Interviewer: The starting design is an 89-residue minibinder: MKKSEILKKLVEANGEEYDPKKPMLYEFDDDLFADEEERKIFIEGAKKYKDDEEKLFEYVKEKFKGLSEKEIEKRMYLALMIAVILENQ

Its target is clostridial coenzyme PQQ synthesis protein D (PqqD): MYKRQKIKPESIIVQATGFIAADLDGEKAMLSVEKGKYYGLNSIGSRIWDLIDRPVSVKEIIATLIEEYDVAENTCHGDVCIFLNKIYDEGLIAIV

Predicted complex (target, then binder):
């Protein structure tokens, strides 16, 4: 099964509409009103979600996380891309 | 219970190990309800008892009393998570 990557470092990402999110004291709970589907984000996913409440490039997301979490750039890039592609497939984000 | 513990409890009740580092996203409610009406009634119950965790858990236990302990527990913590979501509306 080949991997389809639709998100690139220069891609501009923003939260999709149609979802309700609530803070779980550092983590996030989300509901898709249309699909009736529920999601949880750990602390790192929650931080990324907060960053994209306005349009932000993947490069900017990574730069912010590296500064905040003292993580290697290549590790951060890989983890962020996996996460963003997954929530893109779920319809939680849009590419601007 | 503390809001910071809800996701961990739900993940564990869903049969997964909770890891604060990975995965970043957890998904729930693939086939938890028999139909749309059951799902709506469940959400209405979470809204009705959002301010009383003990009554919310009791409601869920009675509503789903024919299911396994794990399946009931999963629905208990999902209802609590929904209650938090609805409180912010």
């Amino acid at each position: 099964m080949y991997k389809r990557q639709k998100i690139k470092p220069e891609s501009i990402i923003v939260q999709a509409t149609g979802f309700i999110a609530a803070d779980l004291d550092g983590e996030k709970a989300m509901l898709s009103v249309e699909k009736g589907k529920y999601y949880g984000l750990n602390s790192i996913g929650s931080r990324i979600w907060d960053l994209i409440d306005r349009p932000v490039s993947v490069k900017e997301i990574i730069a912010t996380l590296i500064e905040e979490y003292d993580v290697a750039e290549n590790t951060c890039h890989g983890d962020v891309c996996i996460f963003l592609n997954k929530i893109y497939d779920e319809g939680l984000i849009a590419i601007v | 219970m503390k809001k910071s513990e809800i996701l961990k409890k739900l993940v564990e009740a869903n049969g997964e190990e909770y890891d604060p580092k990975k995965p970043m996203l957890y998904e729930f409610d693939d086939d938890l309800f028999a139909d749309e009406e059951e799902r709506k009634i469940f959400i209405e119950g979470a809204k009705k008892y959002k301010d009383d965790e003990e009554k919310l858990f009791e409601y869920v236990k009675e509503k789903f009393k024919g299911l396994s302990e794990k399946e009931i527990e999963k629905r208990m913590y999902l209802a609590l998570m929904i209650a938090v979501i609805l409180e912010n509306q």

How does it sit?

Designer: Binder residues M24 to F28 form a strand paired with target Y38 to N42, while the first and fourth helices cover neighboring surface. All structures and binding effects here are computed, not measured.

Interviewer: Take L7K, F28P and I43L. L7 touches target E27 and G40, F28 pairs with Y38, and I43 grazes it.

Designer: The calculation strongly disfavors this mutant. K7 forms a salt bridge with target E27, but proline lacks an amide hydrogen and loses the backbone bond to Y38, probably weakening the pairing.

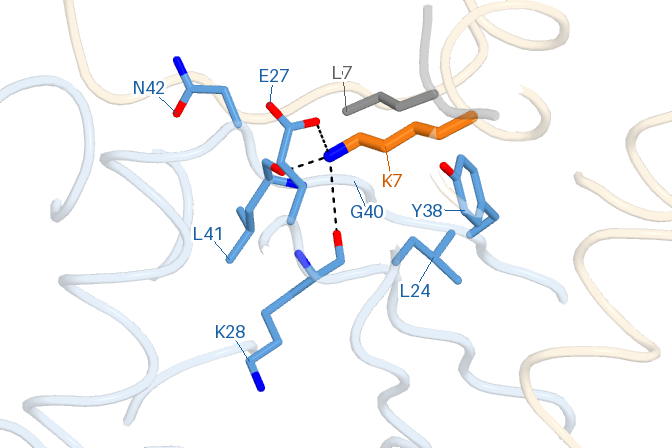
L7K, old side chain gray and new orange, with target E27, G40 and L41 in blue. In every panel, a dashed line is a polar contact in that particular model; only those that persist from model to model count as bonds in the text.

Interviewer: And L7K with Y26Q, where the backbone pairs with target G40?

Designer: Predicted affinity is lower. That pairing survives and K7 again bridges to target E27, but two loop bonds to target N42 disappear, which may outweigh it.

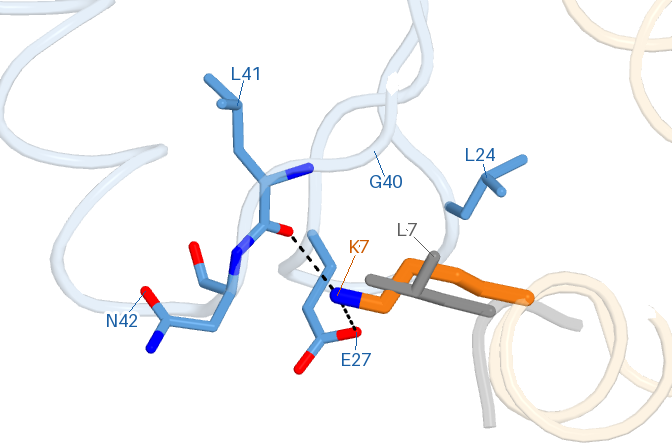
L7K beside target E27, L41 and N42.

Interviewer: What about L7R with D30E? D30 has no steady contact.

Designer: A large predicted loss, although R7 bridges to target E27 and E30 reaches target G36 and Y38. Position 7 may prefer a hydrophobic residue, but no mutant isolates it.

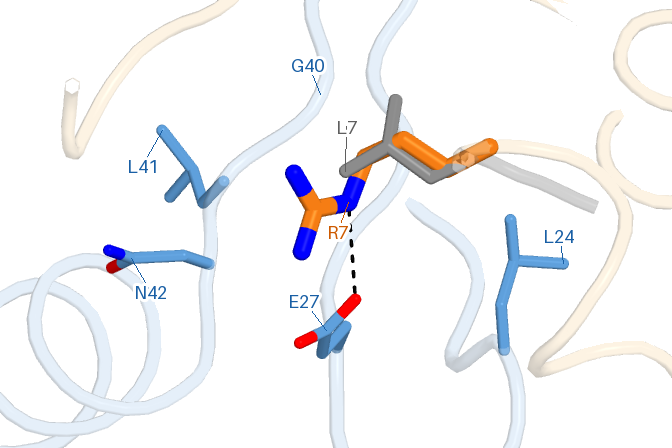
L7R near target E27, G40 and N42.

Interviewer: Consider F28Y, I85F and N88H. F28 touches target Y38 and Y39, I85 covers I20, A29 and M30, and N88 meets A22.

Designer: It comes out far behind in the prediction. F85 and H88 reach more of the target, but Y28 loses target Y39 and binder I82 loses Y38. The added bulk may disturb the fit.

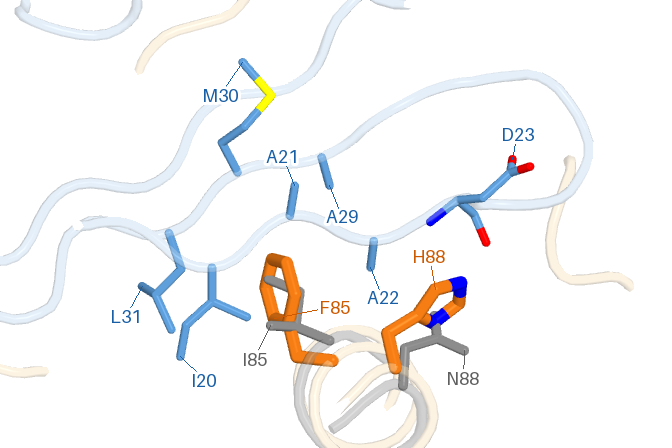
I85F and N88H against target I20, A22, D23 and M30.

Interviewer: How about K21N and D35S? K21 has a backbone hydrogen bond with target N42; D35 has no steady partner.

Designer: A predicted gain, so this becomes the parent. N21 only brushes target I44, while binder Y18 and D19 now engage target N42. The loop may settle better, though neither substitution can be credited alone.

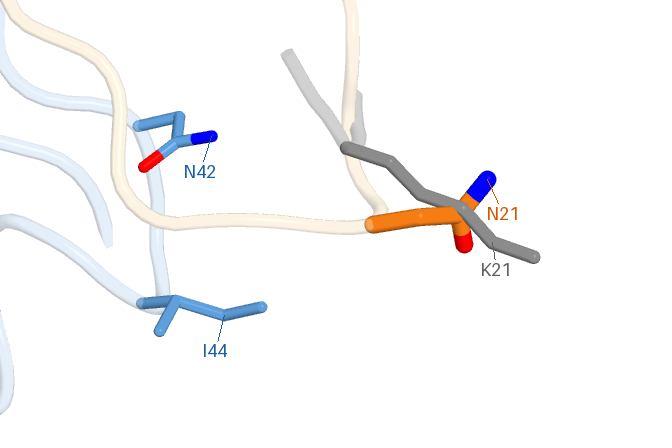
K21N beside target N42 and I44.

Interviewer: On that parent, L7S and L25A? L7 touches target E27, G40 and L41; L25 sits among target Y39, L41, F83, K86, I87 and L92.

Designer: Predicted affinity is much lower. S7 hydrogen-bonds to target E27, but A25 rests against only F83, probably leaving a largely hydrophobic pocket underfilled.

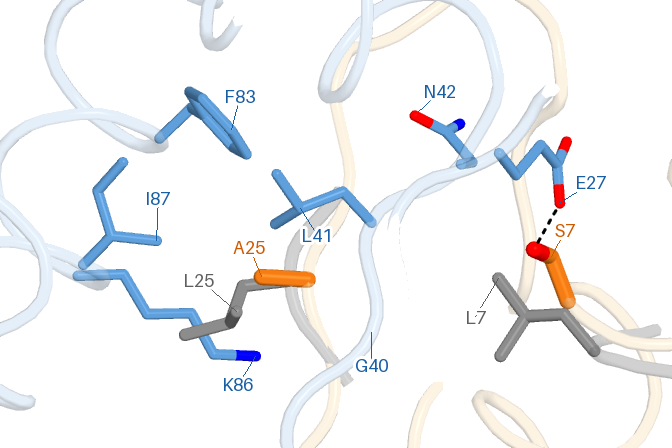
L25A and L7S with target E27, L41, F83 and I87.

Interviewer: What of K22L, M24V and Y26H? K22 contacts target N42 and D79; the others pair with N42 and G40.

Designer: The prediction is essentially unchanged, and the parent stays. Those contacts all persist, plausibly because they rely mostly on backbone.

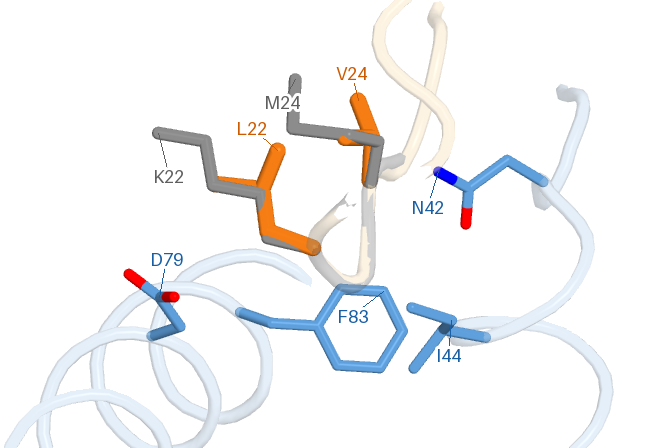
M24V and K22L near target N42 and D79.

Interviewer: And D30P, E36P and R39K? D30 grazes target G36, R39 grazes Y38, and E36 has no steady contact.

Designer: The calculation favors it, making it the new parent. P30 lies against target Y38 and binder D29 meets target K37, while P36 and K39 make no lasting contact. Proline may steady the loop leaving the strand.

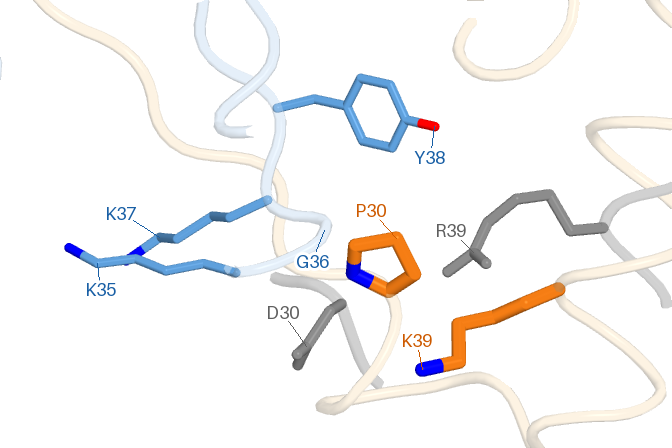
D30P and R39K by target G36, K37 and Y38.

Interviewer: Now L25F, in the pocket, and Q89R, which skims target I20?

Designer: Predicted affinity holds level, so neither is kept. F25 retains the pocket contacts and adds target E90; R89 leans on I20. The pocket apparently tolerates a larger hydrophobe.

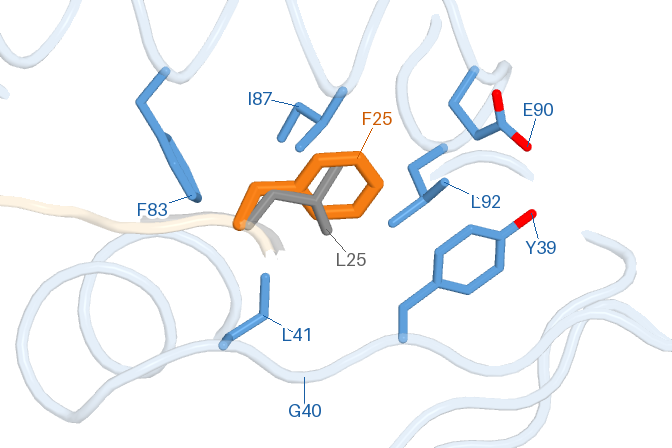
L25F among target Y39, F83, I87 and E90.

Interviewer: Take P20Q, E27K and I85L. P20 brushes target N42 and I44, binder E27 bridges to K37 near E90, and I85 covers the I20 patch.

Designer: A computed tie, leaving the parent in place. K27 bridges to target E90 but sits near K37, seemingly trading one attraction and repulsion for another. Q20 and L85 make much the same contacts as before.

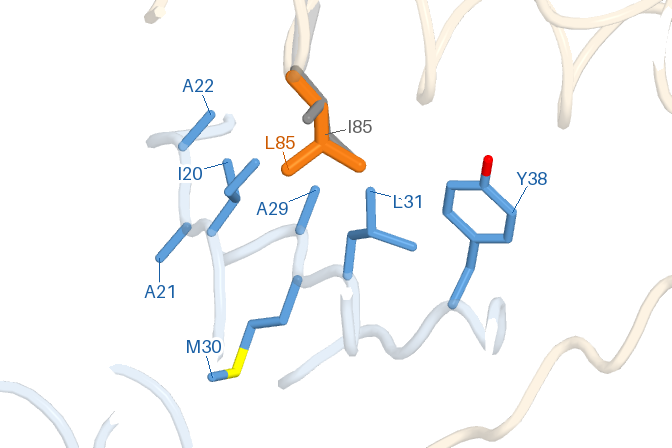
I85L against target I20, A21, A29 and M30.

Interviewer: What about K3Y and E27F? K3 lies along target L24 and D25; binder E27 touches K37, Y39 and E90.

Designer: The predicted loss is large. Y3 reaches target K28 and A29, but F27 cannot form the K37 salt bridge, and binder I85 loses target M30 and L31. A nonpolar ring may suit that charged spot poorly.

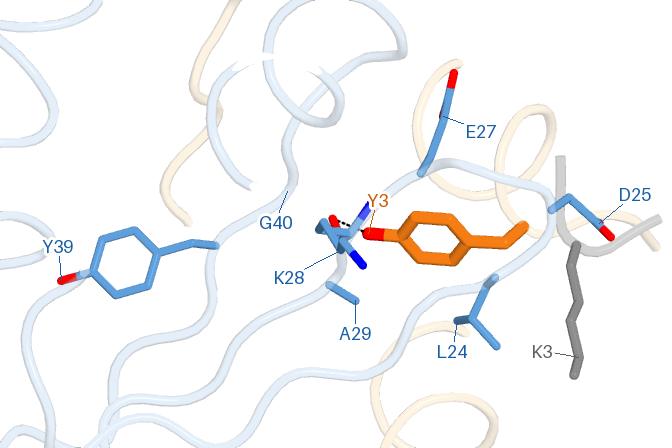
K3Y beside target L24, K28 and A29.

Interviewer: And K3G with L7M, where the first helix meets target L24, D25, E27, G40 and L41?

Designer: It comes out behind in the prediction. G3 hardly reaches the target, and M7 loses target L41. Glycine may also loosen the helix.

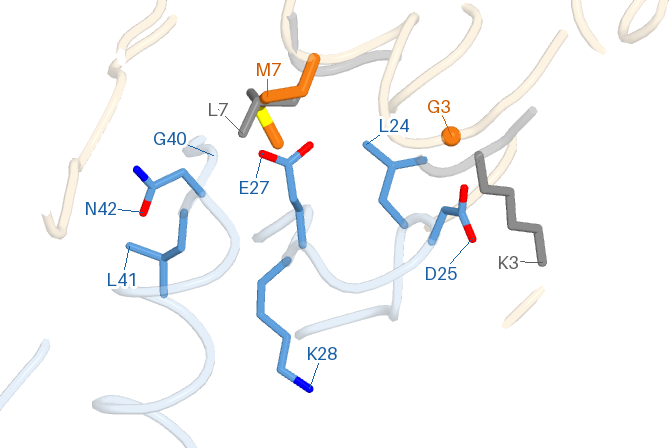
L7M and K3G with target L24, D25, E27 and L41.

Interviewer: Consider Y18E, P23W and I85L again. Y18 hydrogen-bonds to target E27; P23 touches I44, I48, D79 and F83.

Designer: Strongly disfavored by the calculation. E18 puts like charge beside target E27, and W23 spreads further while binder L25 loses target F83. Repulsion or crowding seems a likelier cause than L85, which also appears in a neutral mutant.

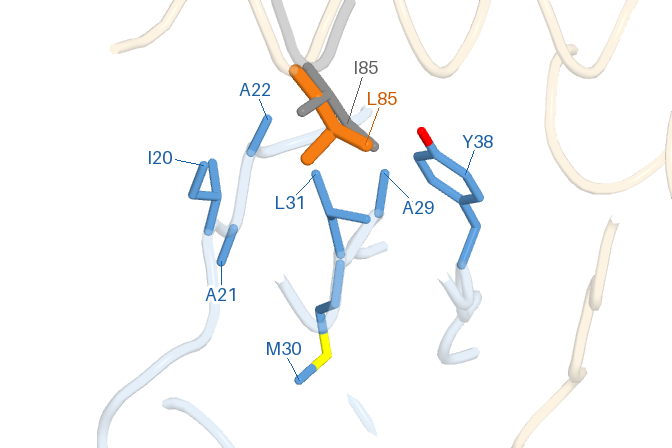
I85L near target I20, A22 and M30.

Interviewer: How about P30D and K55E? P30 touches target Y38; K55 has no steady partner.

Designer: No real predicted change, so the parent stands. D30 also touches target Y38, suggesting that contact doesn't require proline.

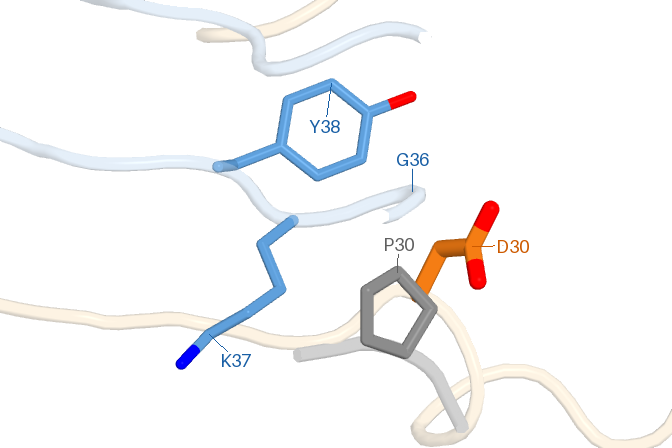
P30D beside target G36, K37 and Y38.

Interviewer: And P30D with E38Q and G45A, two positions without steady target contact?

Designer: Level again in the prediction, and not carried forward. D30 keeps target Y38 and binder K39 hydrogen-bonds to it, perhaps offsetting contacts lost at target K37 and Y39.

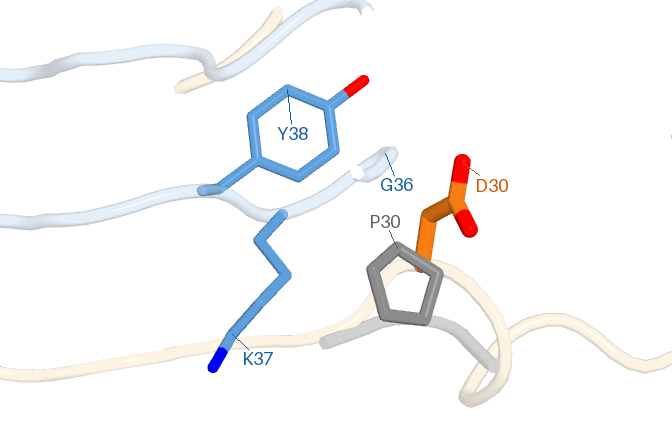
P30D with target G36, K37 and Y38.

Interviewer: What of P20T, L25A and Y26E? P20 skims target N42 and I44, L25 fills the pocket, and Y26 pairs with G40.

Designer: Predicted affinity is far lower. The binder shifts, A25 retains only target F83, and E26 loses the G40 pairing. As before, alanine probably leaves the pocket too empty, though E26 may contribute.

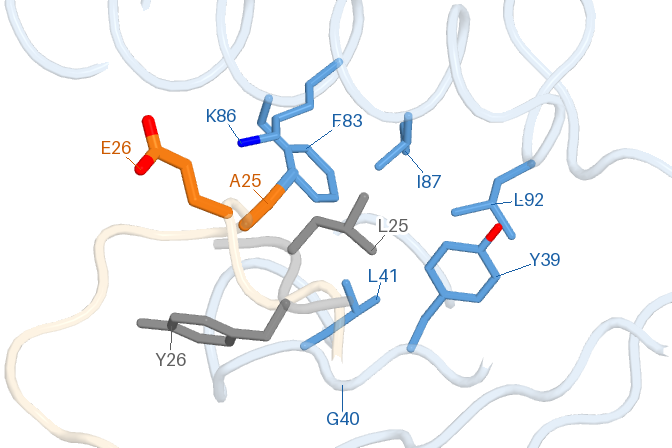
L25A and Y26E among target G40, L41 and F83.

Interviewer: Take N21D, F28Y and D29I. N21 brushes target I44, F28 touches Y38 and Y39, and D29 meets K37.

Designer: A large predicted loss. D21 and I29 keep their contacts, but Y28 again loses target Y39, and binder E27 lies less snugly against K37. These small changes don't fully explain the drop.

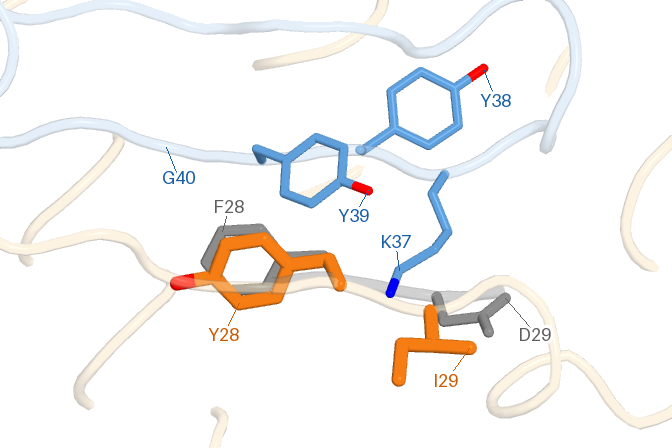
F28Y and D29I by target K37, Y38 and Y39.

Interviewer: Which design is best overall?

Designer: The one carrying K21N, D30P, D35S, E36P and R39K, far ahead of the start in the prediction and with a confidently modelled interface: MKKSEILKKLVEANGEEYDPNKPMLYEFDPDLFASPEEKKIFIEGAKKYKDDEEKLFEYVKEKFKGLSEKEIEKRMYLALMIAVILENQ

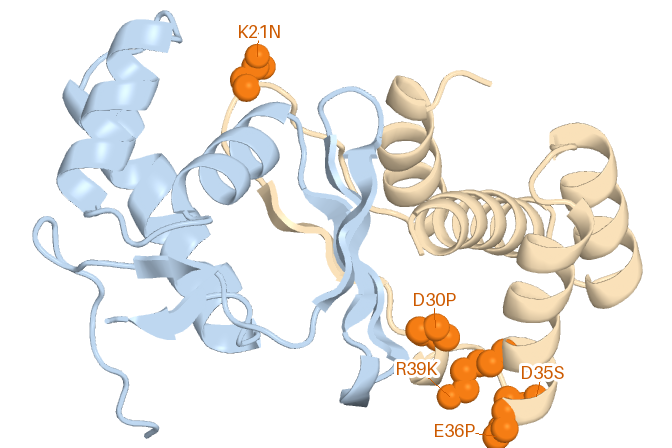
The final complex, target pale blue and binder pale orange, with side chains that differ from the start as orange spheres.

Interviewer: What does this target want from a binder?

Designer: The predictions favor a strand whose positions 24, 26 and 28 pair with target N42, G40 and Y38. Along that strand they favor leucine or phenylalanine at 25 for the pocket, either charge at 27 between target K37 and E90, and phenylalanine at 28 against target Y38 and Y39.

Around it, they favor keeping binder K3 and L7 on the first helix, Y18 as a hydrogen-bond donor to target E27, compact P23, and isoleucine or leucine at 85 over the hydrophobic I20 patch. The predicted gains come from substitutions outside this core that leave it intact.

Disfavored mutants carry alanine at 25, proline or tyrosine at 28, replacements for K3 or L7, acids at 18 or 26, or bulky rings at 23, 27 or 85. These always come with other substitutions, so individual blame is an inference, but extra contacts and new salt bridges do not guarantee higher predicted affinity.